Target, a bacterial macro domain-containing protein: MIELKQGDLLHSAAKALVNTVNCVGVMGRGIALQFRKAFPESFAAYKTLCERGGVKPGRMMVYDLGRLSNPRYVINFPTKRHWKDKSRMEDIEAGLTALVEEVRARNLRSIAIPPLGCGLGGLDWRDVRPRIEAAFRDLPALRVLLFEPVGVPPLSSGSSAILKRTLVVQTKENGR

Starting minibinder, 78 residues: MSETIEKVRELYRKLVNGEITSLDLFNDIQEVISDNAPDVFESEEFEEQLKKMWDGFPEDPEKAAKEFLEFLEKVLSQ

This is the structural model for those sequences.
């Protein structure tokens, strides 16, 4: 069962949290920085593995937090080969295959997934979302919390209409 | 601000003393700036300087780190 979510993936109640990483040992921006702060042992293991060339596209690095409460697992999903690079859809597809294998191997009942490769990675959510949905179609017992990209307007309350009605001095707010 | 600059200088001292690696420095600087100067962290200039530091580290890590720290000192003192 796939549930679309907004907000903070790190506060979800899922058994496994998926992090987006590069292959060179940097969790410096975006959700990866938040994972480094929340799970420093997972970061330390990831960094060590990167130093040995062991983090590659199409393979998951699963870190077991060793607890009974959720989350138990951090699944580090390589979405970039280098932190300077854009994401490649072929790497997302290979990674999704490997992610499903890890889910099956551990009999996971819930997983929280970020918008893989869509932030700093530059992939279009409209292209990535169907691939995630297709990857999990054959796992109906798995609860998938699929988090949407930041900046998607909420569908409730008409917040967009309020913003349009605000009289704003024309400021050049470029990409903020 | 002056506290932020001192945190960054301490990371540089740790690198020089062998207490952290260049990869540790790269990760730790981003955490410090993200936490203490988010406007600088989000700027295009910061990202450009970060790329420059990373690219320069194989050839001359001390120069690359020094130039990045000089950039940070300039923007954090404004």
């Amino acid at each position: 069962m796939i549930e679309l979510k907004q907000g903070d993936l790190l506060h979800s109640a899922a058994k496994a949290l998926v992090n987006t990483v590069n292959c060179v040992g940097v969790m410096g921006r975006g959700i990866a920085l938040q994972f480094r702060k929340a799970f420093p042992e997972s970061f330390a293991a990831y960094k060590t593995l990167c130093e040995r060339g062991g983090v590659k596209p199409g393979r998951m690095m699963v870190y077991d937090l060793g607890r009974l409460s959720n989350p138990r697992y951090v699944i580090n999903f390589p979405t970039k080969r280098h932190w300077k690079d854009k994401s490649r859809m072929e790497d997302i597809e290979a990674g999704l295959t490997a992610l499903v294998e890890e889910v099956r191997a551990r009999n996971l009942r819930s997983i929280a997934i970020p918008p893989l490769g869509c932030g700093l990675g530059g992939l279009d959510w409209r292209d990535v979302r169907p691939r995630i949905e297709a990857a999990f179609r054959d796992l109906p017992a798995l609860r998938v919390l699929l988090f949407e990209p930041v900046g998607v307007p909420p569908l409730s309350s008409g917040s967009s209409a309020i913003l349009k009605r605000t009289l704003v001095v024309q400021t050049k707010e470029n990409g903020r | 601000m002056s506290e932020t600059i001192e945190k960054v200088r301490e990371l540089y001292r740790k690198l020089v003393n062998g207490e952290i690696t260049s990869l540790d420095l790269f990760n730790d600087i981003q955490e410090v700036i993200s936490d203490n100067a988010p406007d600088v962290f989000e700027s295009e200039e910061f990202e450009e300087q970060l790329k420059k530091m990373w690219d320069g580290f194989p050839e001359d890590p001390e120069k690359a780190a020094k130039e990045f720290l000089e950039f940070l000192e300039k923007v954090l003192s404004q």

The site combined target loops (V24–R29 and H82–K84) with helical residues including R36, K37, F43 and K47. Binder helix 2 lay against the first loop and these helical residues, helix 3 reached R29, and helix 4 covered H82–K84. All structures and binding effects were computed with a model, and none was measured.

Step 1 introduced D24V/F26M/F46R into the starting design. Binder D24 had formed a salt bridge with target K47, F26 had no steady contact, and F46 only grazed target R29. Predicted affinity was lower, and the variant could not be placed reliably. Losing the salt bridge or bringing a positive charge near R29 may have contributed.

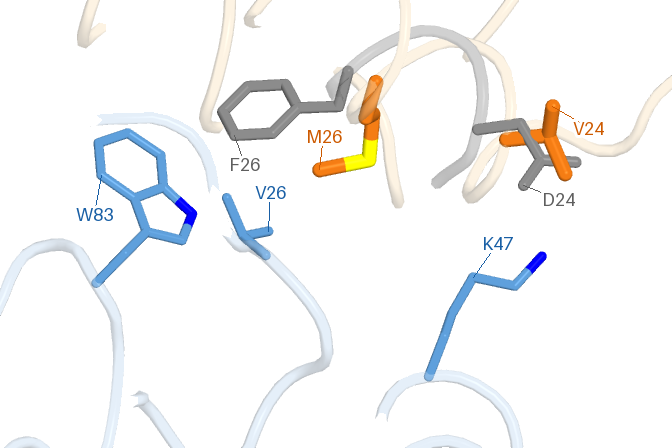
D24V and F26M on the earlier pose with target V26, K47 and W83, showing old side chains in gray, new ones in orange and target residues in blue. Each close-up shows one of several predicted models, with close polar atoms joined by dashes; only those that persist from model to model count as bonds in the text.

Step 2 made the swaps L23N/L50W/D55W. Binder L23 had rested on target G25 and K47, L50 on target W83, and D55 had paired with target K84. Predicted affinity fell, with no dependable binding mode. Tryptophan cannot replace a carboxylate's charge and asparagine offers less nonpolar surface than leucine, but the effects were not separated.

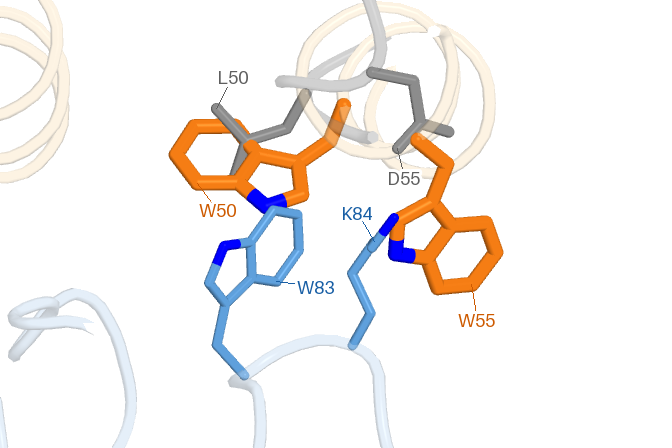
D55W and L50W laid onto the earlier pose, with target W83 and K84.

Step 3 tested F26W alone, at a helix 2 position without steady target contact. Predicted affinity was lower and the pose uncertain. The starting contacts did not explain this; phenylalanine may have fitted its surroundings in a way the larger indole could not.

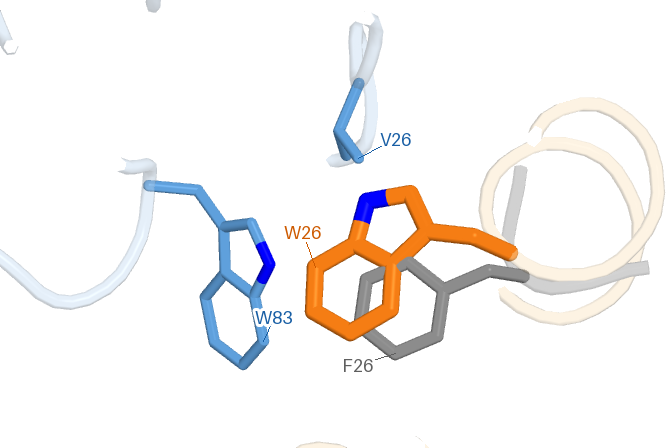
F26W laid onto the earlier pose, with target V26 and W83.

Step 4 combined F26D/N27L/Q30I on helix 2. While binder F26 had no steady partner, N27 had hydrogen-bonded to the backbone of target G25 and M27, made a backbone hydrogen bond with R36, and touched V26, R36 and F43. Binder Q30 had lain against target G28. The variant had lower predicted affinity and no well-defined placement. Leucine lacks the amide that bonded to the target backbone, one plausible cost among three swaps.

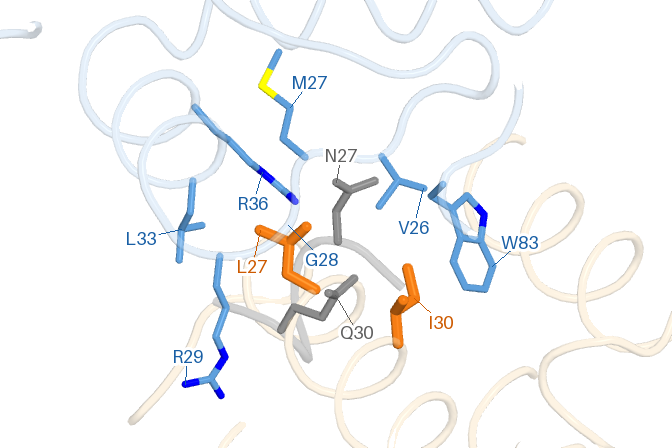
N27L and Q30I with target V26, M27, G28, R29, L33, R36 and W83.

Step 5 changed only that hydrogen-bonding asparagine, with N27K. Predicted affinity again dropped, and no reliable complex emerged. The site probably required a short, neutral amide: lysine is longer, cannot accept hydrogen bonds through its side chain, and would bring positive charge close to target R36.

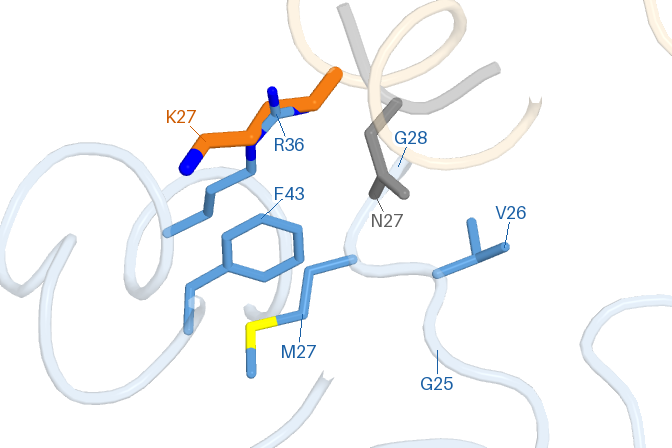
N27K laid onto the earlier pose, with target G25, V26, M27, G28, R36 and F43.

Step 6 applied L23W/E31L/L50H. The binder's two leucines had contacted target G25 and K47 (L23) and W83 (L50), while E31 had formed a salt bridge with target R36 and leaned on K37. The model gave lower affinity and could not settle on a pose. Removing an acid opposite two basic residues was a possible cause, as was reshaping either leucine contact.

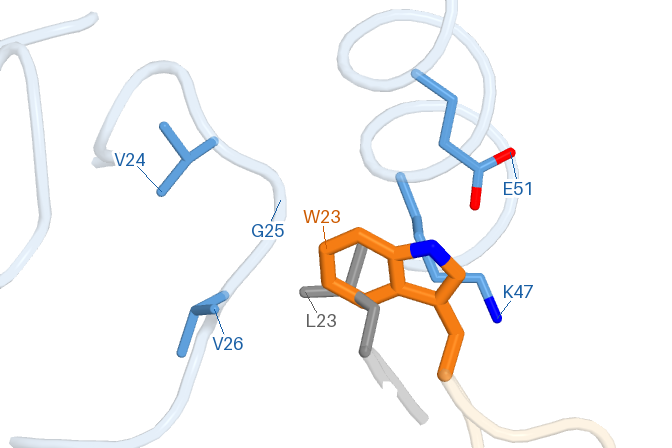
L23W with target V24, G25, V26, K47 and E51.

In step 7, D24V/N27Y/E31D altered the binder's partners for target K47, the G25/M27 backbone and R36, respectively. Predicted affinity was lower, again without a trustworthy pose. Valine removed a charge, tyrosine replaced a compact amide with a ring, and aspartate shortened an acid's reach; any could have mattered.

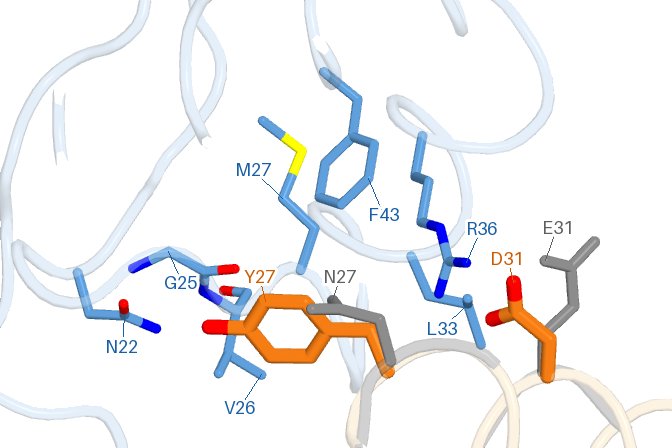
N27Y and E31D laid onto the earlier pose, with target N22, G25, V26, M27, L33, R36 and F43.

Step 8 made the single swap F41V in helix 3, where the binder's phenylalanine had touched target R29 and made a backbone hydrogen bond with it. Predicted affinity was higher, and the variant became the running best. V41 retained both interactions, and binder E47 gained a salt bridge with target R29, although binder W54 lost contact with target V24. The smaller side chain may have left the arginine room to reach the glutamate.

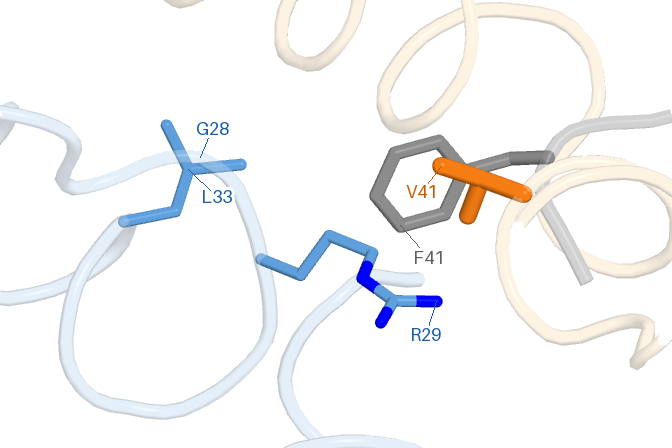
F41V with target G28, R29 and L33.

Step 9 added S43T/K51E/K74R. Binder K51 had lain against target W83 and K84, whereas loop residue S43 and helix 5 residue K74 had no steady contacts. Predicted affinity rose, and all three swaps were carried forward. The pose shifted, with binder E51 touching target K84 and T43 and R74 still making no steady contact. Reversing the charge beside K84 plausibly relieved repulsion, but no salt bridge appeared there and the swap was not tested alone.

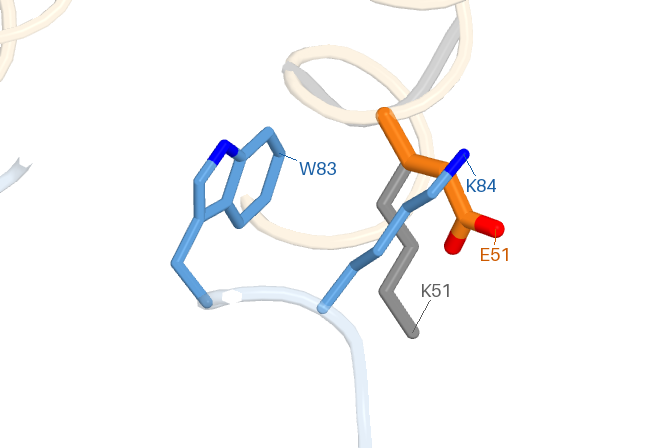
K51E with target W83 and K84.

Step 10 introduced V8A/R9K/D28N. Binder V8 and R9, in helix 1, had no steady target contacts, and D28 had formed a salt bridge with target R36. Predicted affinity was much higher, making this the running best. The pose moved again: N28 only brushed R36, binder F26 now met target V26 and W83, and binder Q30 hydrogen-bonded to target R29, while binder N27 lost contact with V26. A8 and K9 made no steady contact, so any contribution from them was presumably indirect, perhaps through helix packing.

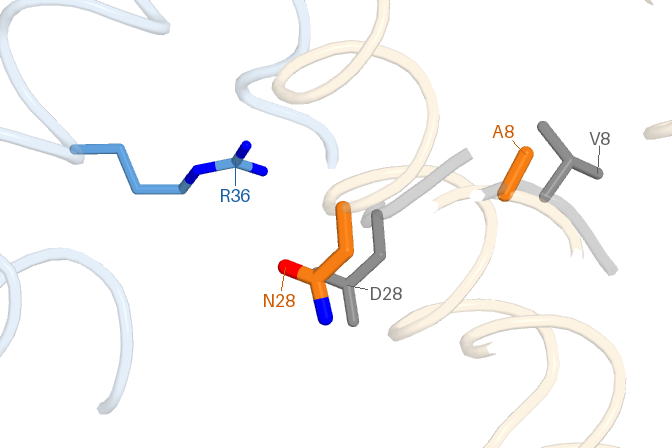
D28N and V8A, with target R36.

Step 11 tried L23G/S34N/W54F. In the running best, binder L23 contacted target G25, K47 and E51, and S34 skimmed target G28, R29 and L33. Binder W54 sat against target V24, V26, H82 and W83 and hydrogen-bonded to H82. Predicted affinity was far lower, and no reliable pose was found. Glycine removes a side chain and tends to destabilize helices, and phenylalanine lacks the indole's breadth and hydrogen-bond donor, so several losses may have combined.

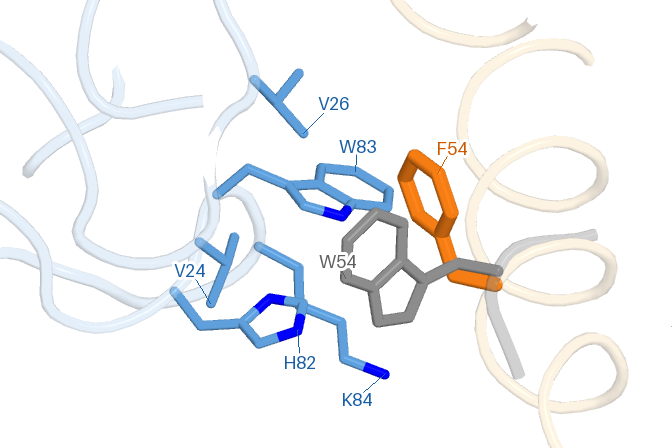
W54F laid onto the earlier pose, with target V24, V26, H82, W83 and K84.

Step 12 reverted one swap with N28D, where the binder's asparagine had only brushed target R36. Predicted affinity was essentially unchanged, and the running best kept N28. The salt bridge with R36 returned, while binder Q30 lost its packing against target R29. Either residue therefore appeared acceptable, suggesting that the gain in step 10 came mainly from V8A/R9K, for reasons the contacts did not reveal.

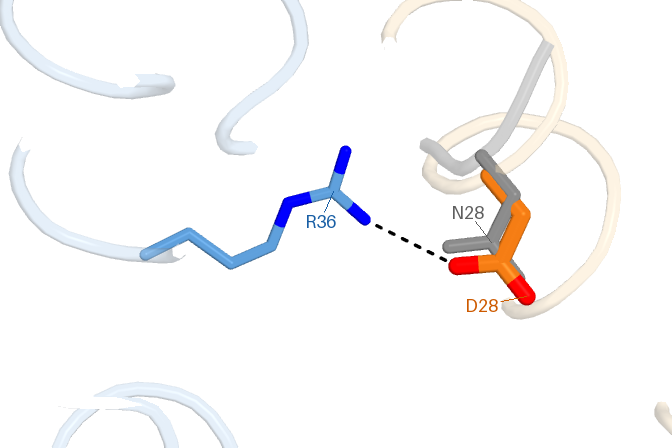
N28D with target R36.

Step 13 combined N27R/D35H/E51D. Binder N27 had hydrogen-bonded to target G25, M27 and R36 and touched F43, D35 had paired with target K37, and binder E51 had contacted target W83 and K84. Predicted affinity fell sharply, leaving the placement unresolved. Arginine at 27 probably fitted poorly, like the other replacements for this amide, though losing the acid at 35 or shortening the one at 51 could also have contributed.

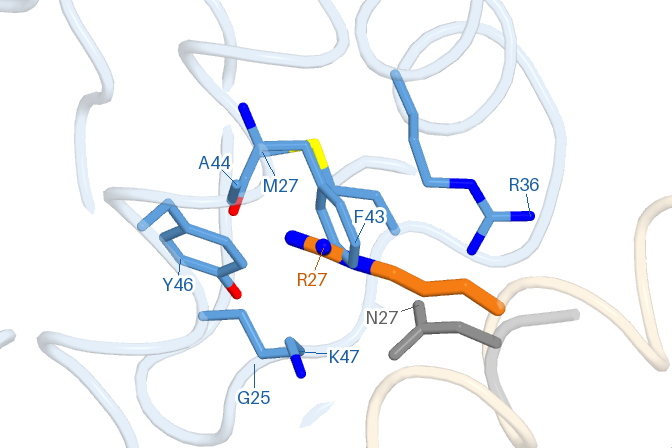
N27R laid onto the earlier pose, with target G25, M27, R36, F43, A44, Y46 and K47.

Step 14 made the swaps L23W/F26V/Q30E. Binder L23 had contacted target G25, K47 and E51, F26 had spanned target V26 and W83, and Q30 had touched target G28 and hydrogen-bonded to R29. The result was much lower predicted affinity, with no dependable pose. Tryptophan may have crowded position 23, or valine may have failed to reproduce the fit of phenylalanine; the effect of Q30E was not isolated.

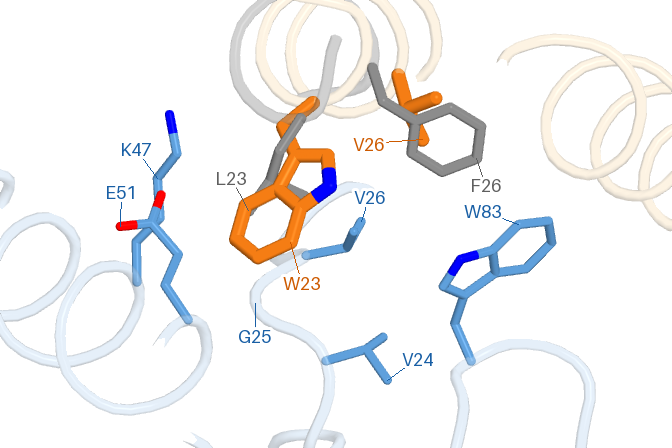
L23W and F26V with target V24, G25, V26, K47, E51 and W83.

Step 15 tested E31Q/V41L/E42A. Binder E31 had formed a salt bridge with target R36 and touched L33 and K37, V41 had rested on target R29, and E42 had paired with target K172. Predicted affinity was far lower and the binding mode uncertain. Removing two acids opposite basic residues was a likely cost, and leucine may have restored some bulk beside R29.

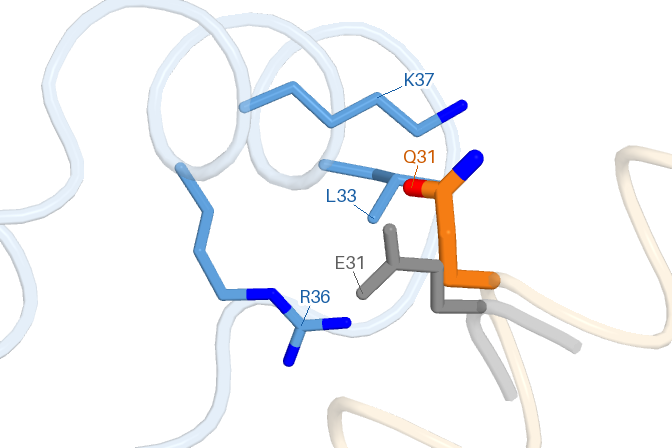
E31Q laid onto the earlier pose, with target L33, R36 and K37.

The best design overall came from step 10 and carried V8A/R9K/D28N/F41V/S43T/K51E/K74R. Its predicted affinity was far higher than that of the start, and its interface was modelled with confidence.

Final sequence: MSETIEKAKELYRKLVNGEITSLDLFNNIQEVISDNAPDVVETEEFEEQLEKMWDGFPEDPEKAAKEFLEFLERVLSQ

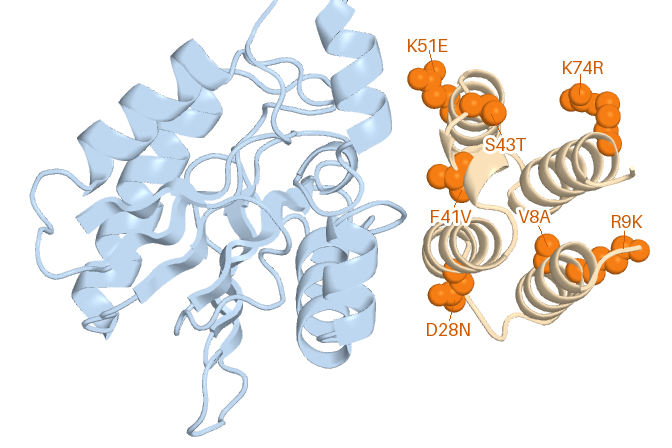
The final complex, with the target in pale blue, the binder in pale orange and side chains that differ from the start as orange spheres.

Overall, the predictions favored an acidic binder face for this basic site, with binder D24, E31, D35, E42, E47 and D55 pairing with target K47, R36, K37, K172, R29 and K84, respectively. Glutamate at binder position 51 suited the same pattern, while position 28 accepted an acid or an amide. Single swaps supported asparagine at 27 for the target's G25/M27 backbone, phenylalanine at 26 beside target V26 and W83, and the compact valine at 41 beside target R29. The favored design also kept Q30 for hydrogen bonding, L23 and L50 for packing, and W54 against target V24, V26, H82 and W83, although these were only varied in combination. A8 and K9 seemed to help as a pair from outside the interface. The predictions argued against replacing binder N27 or F26 and, less directly, against removing the paired acids other than D28 or changing the size of the packing residues at 23, 50 and 54.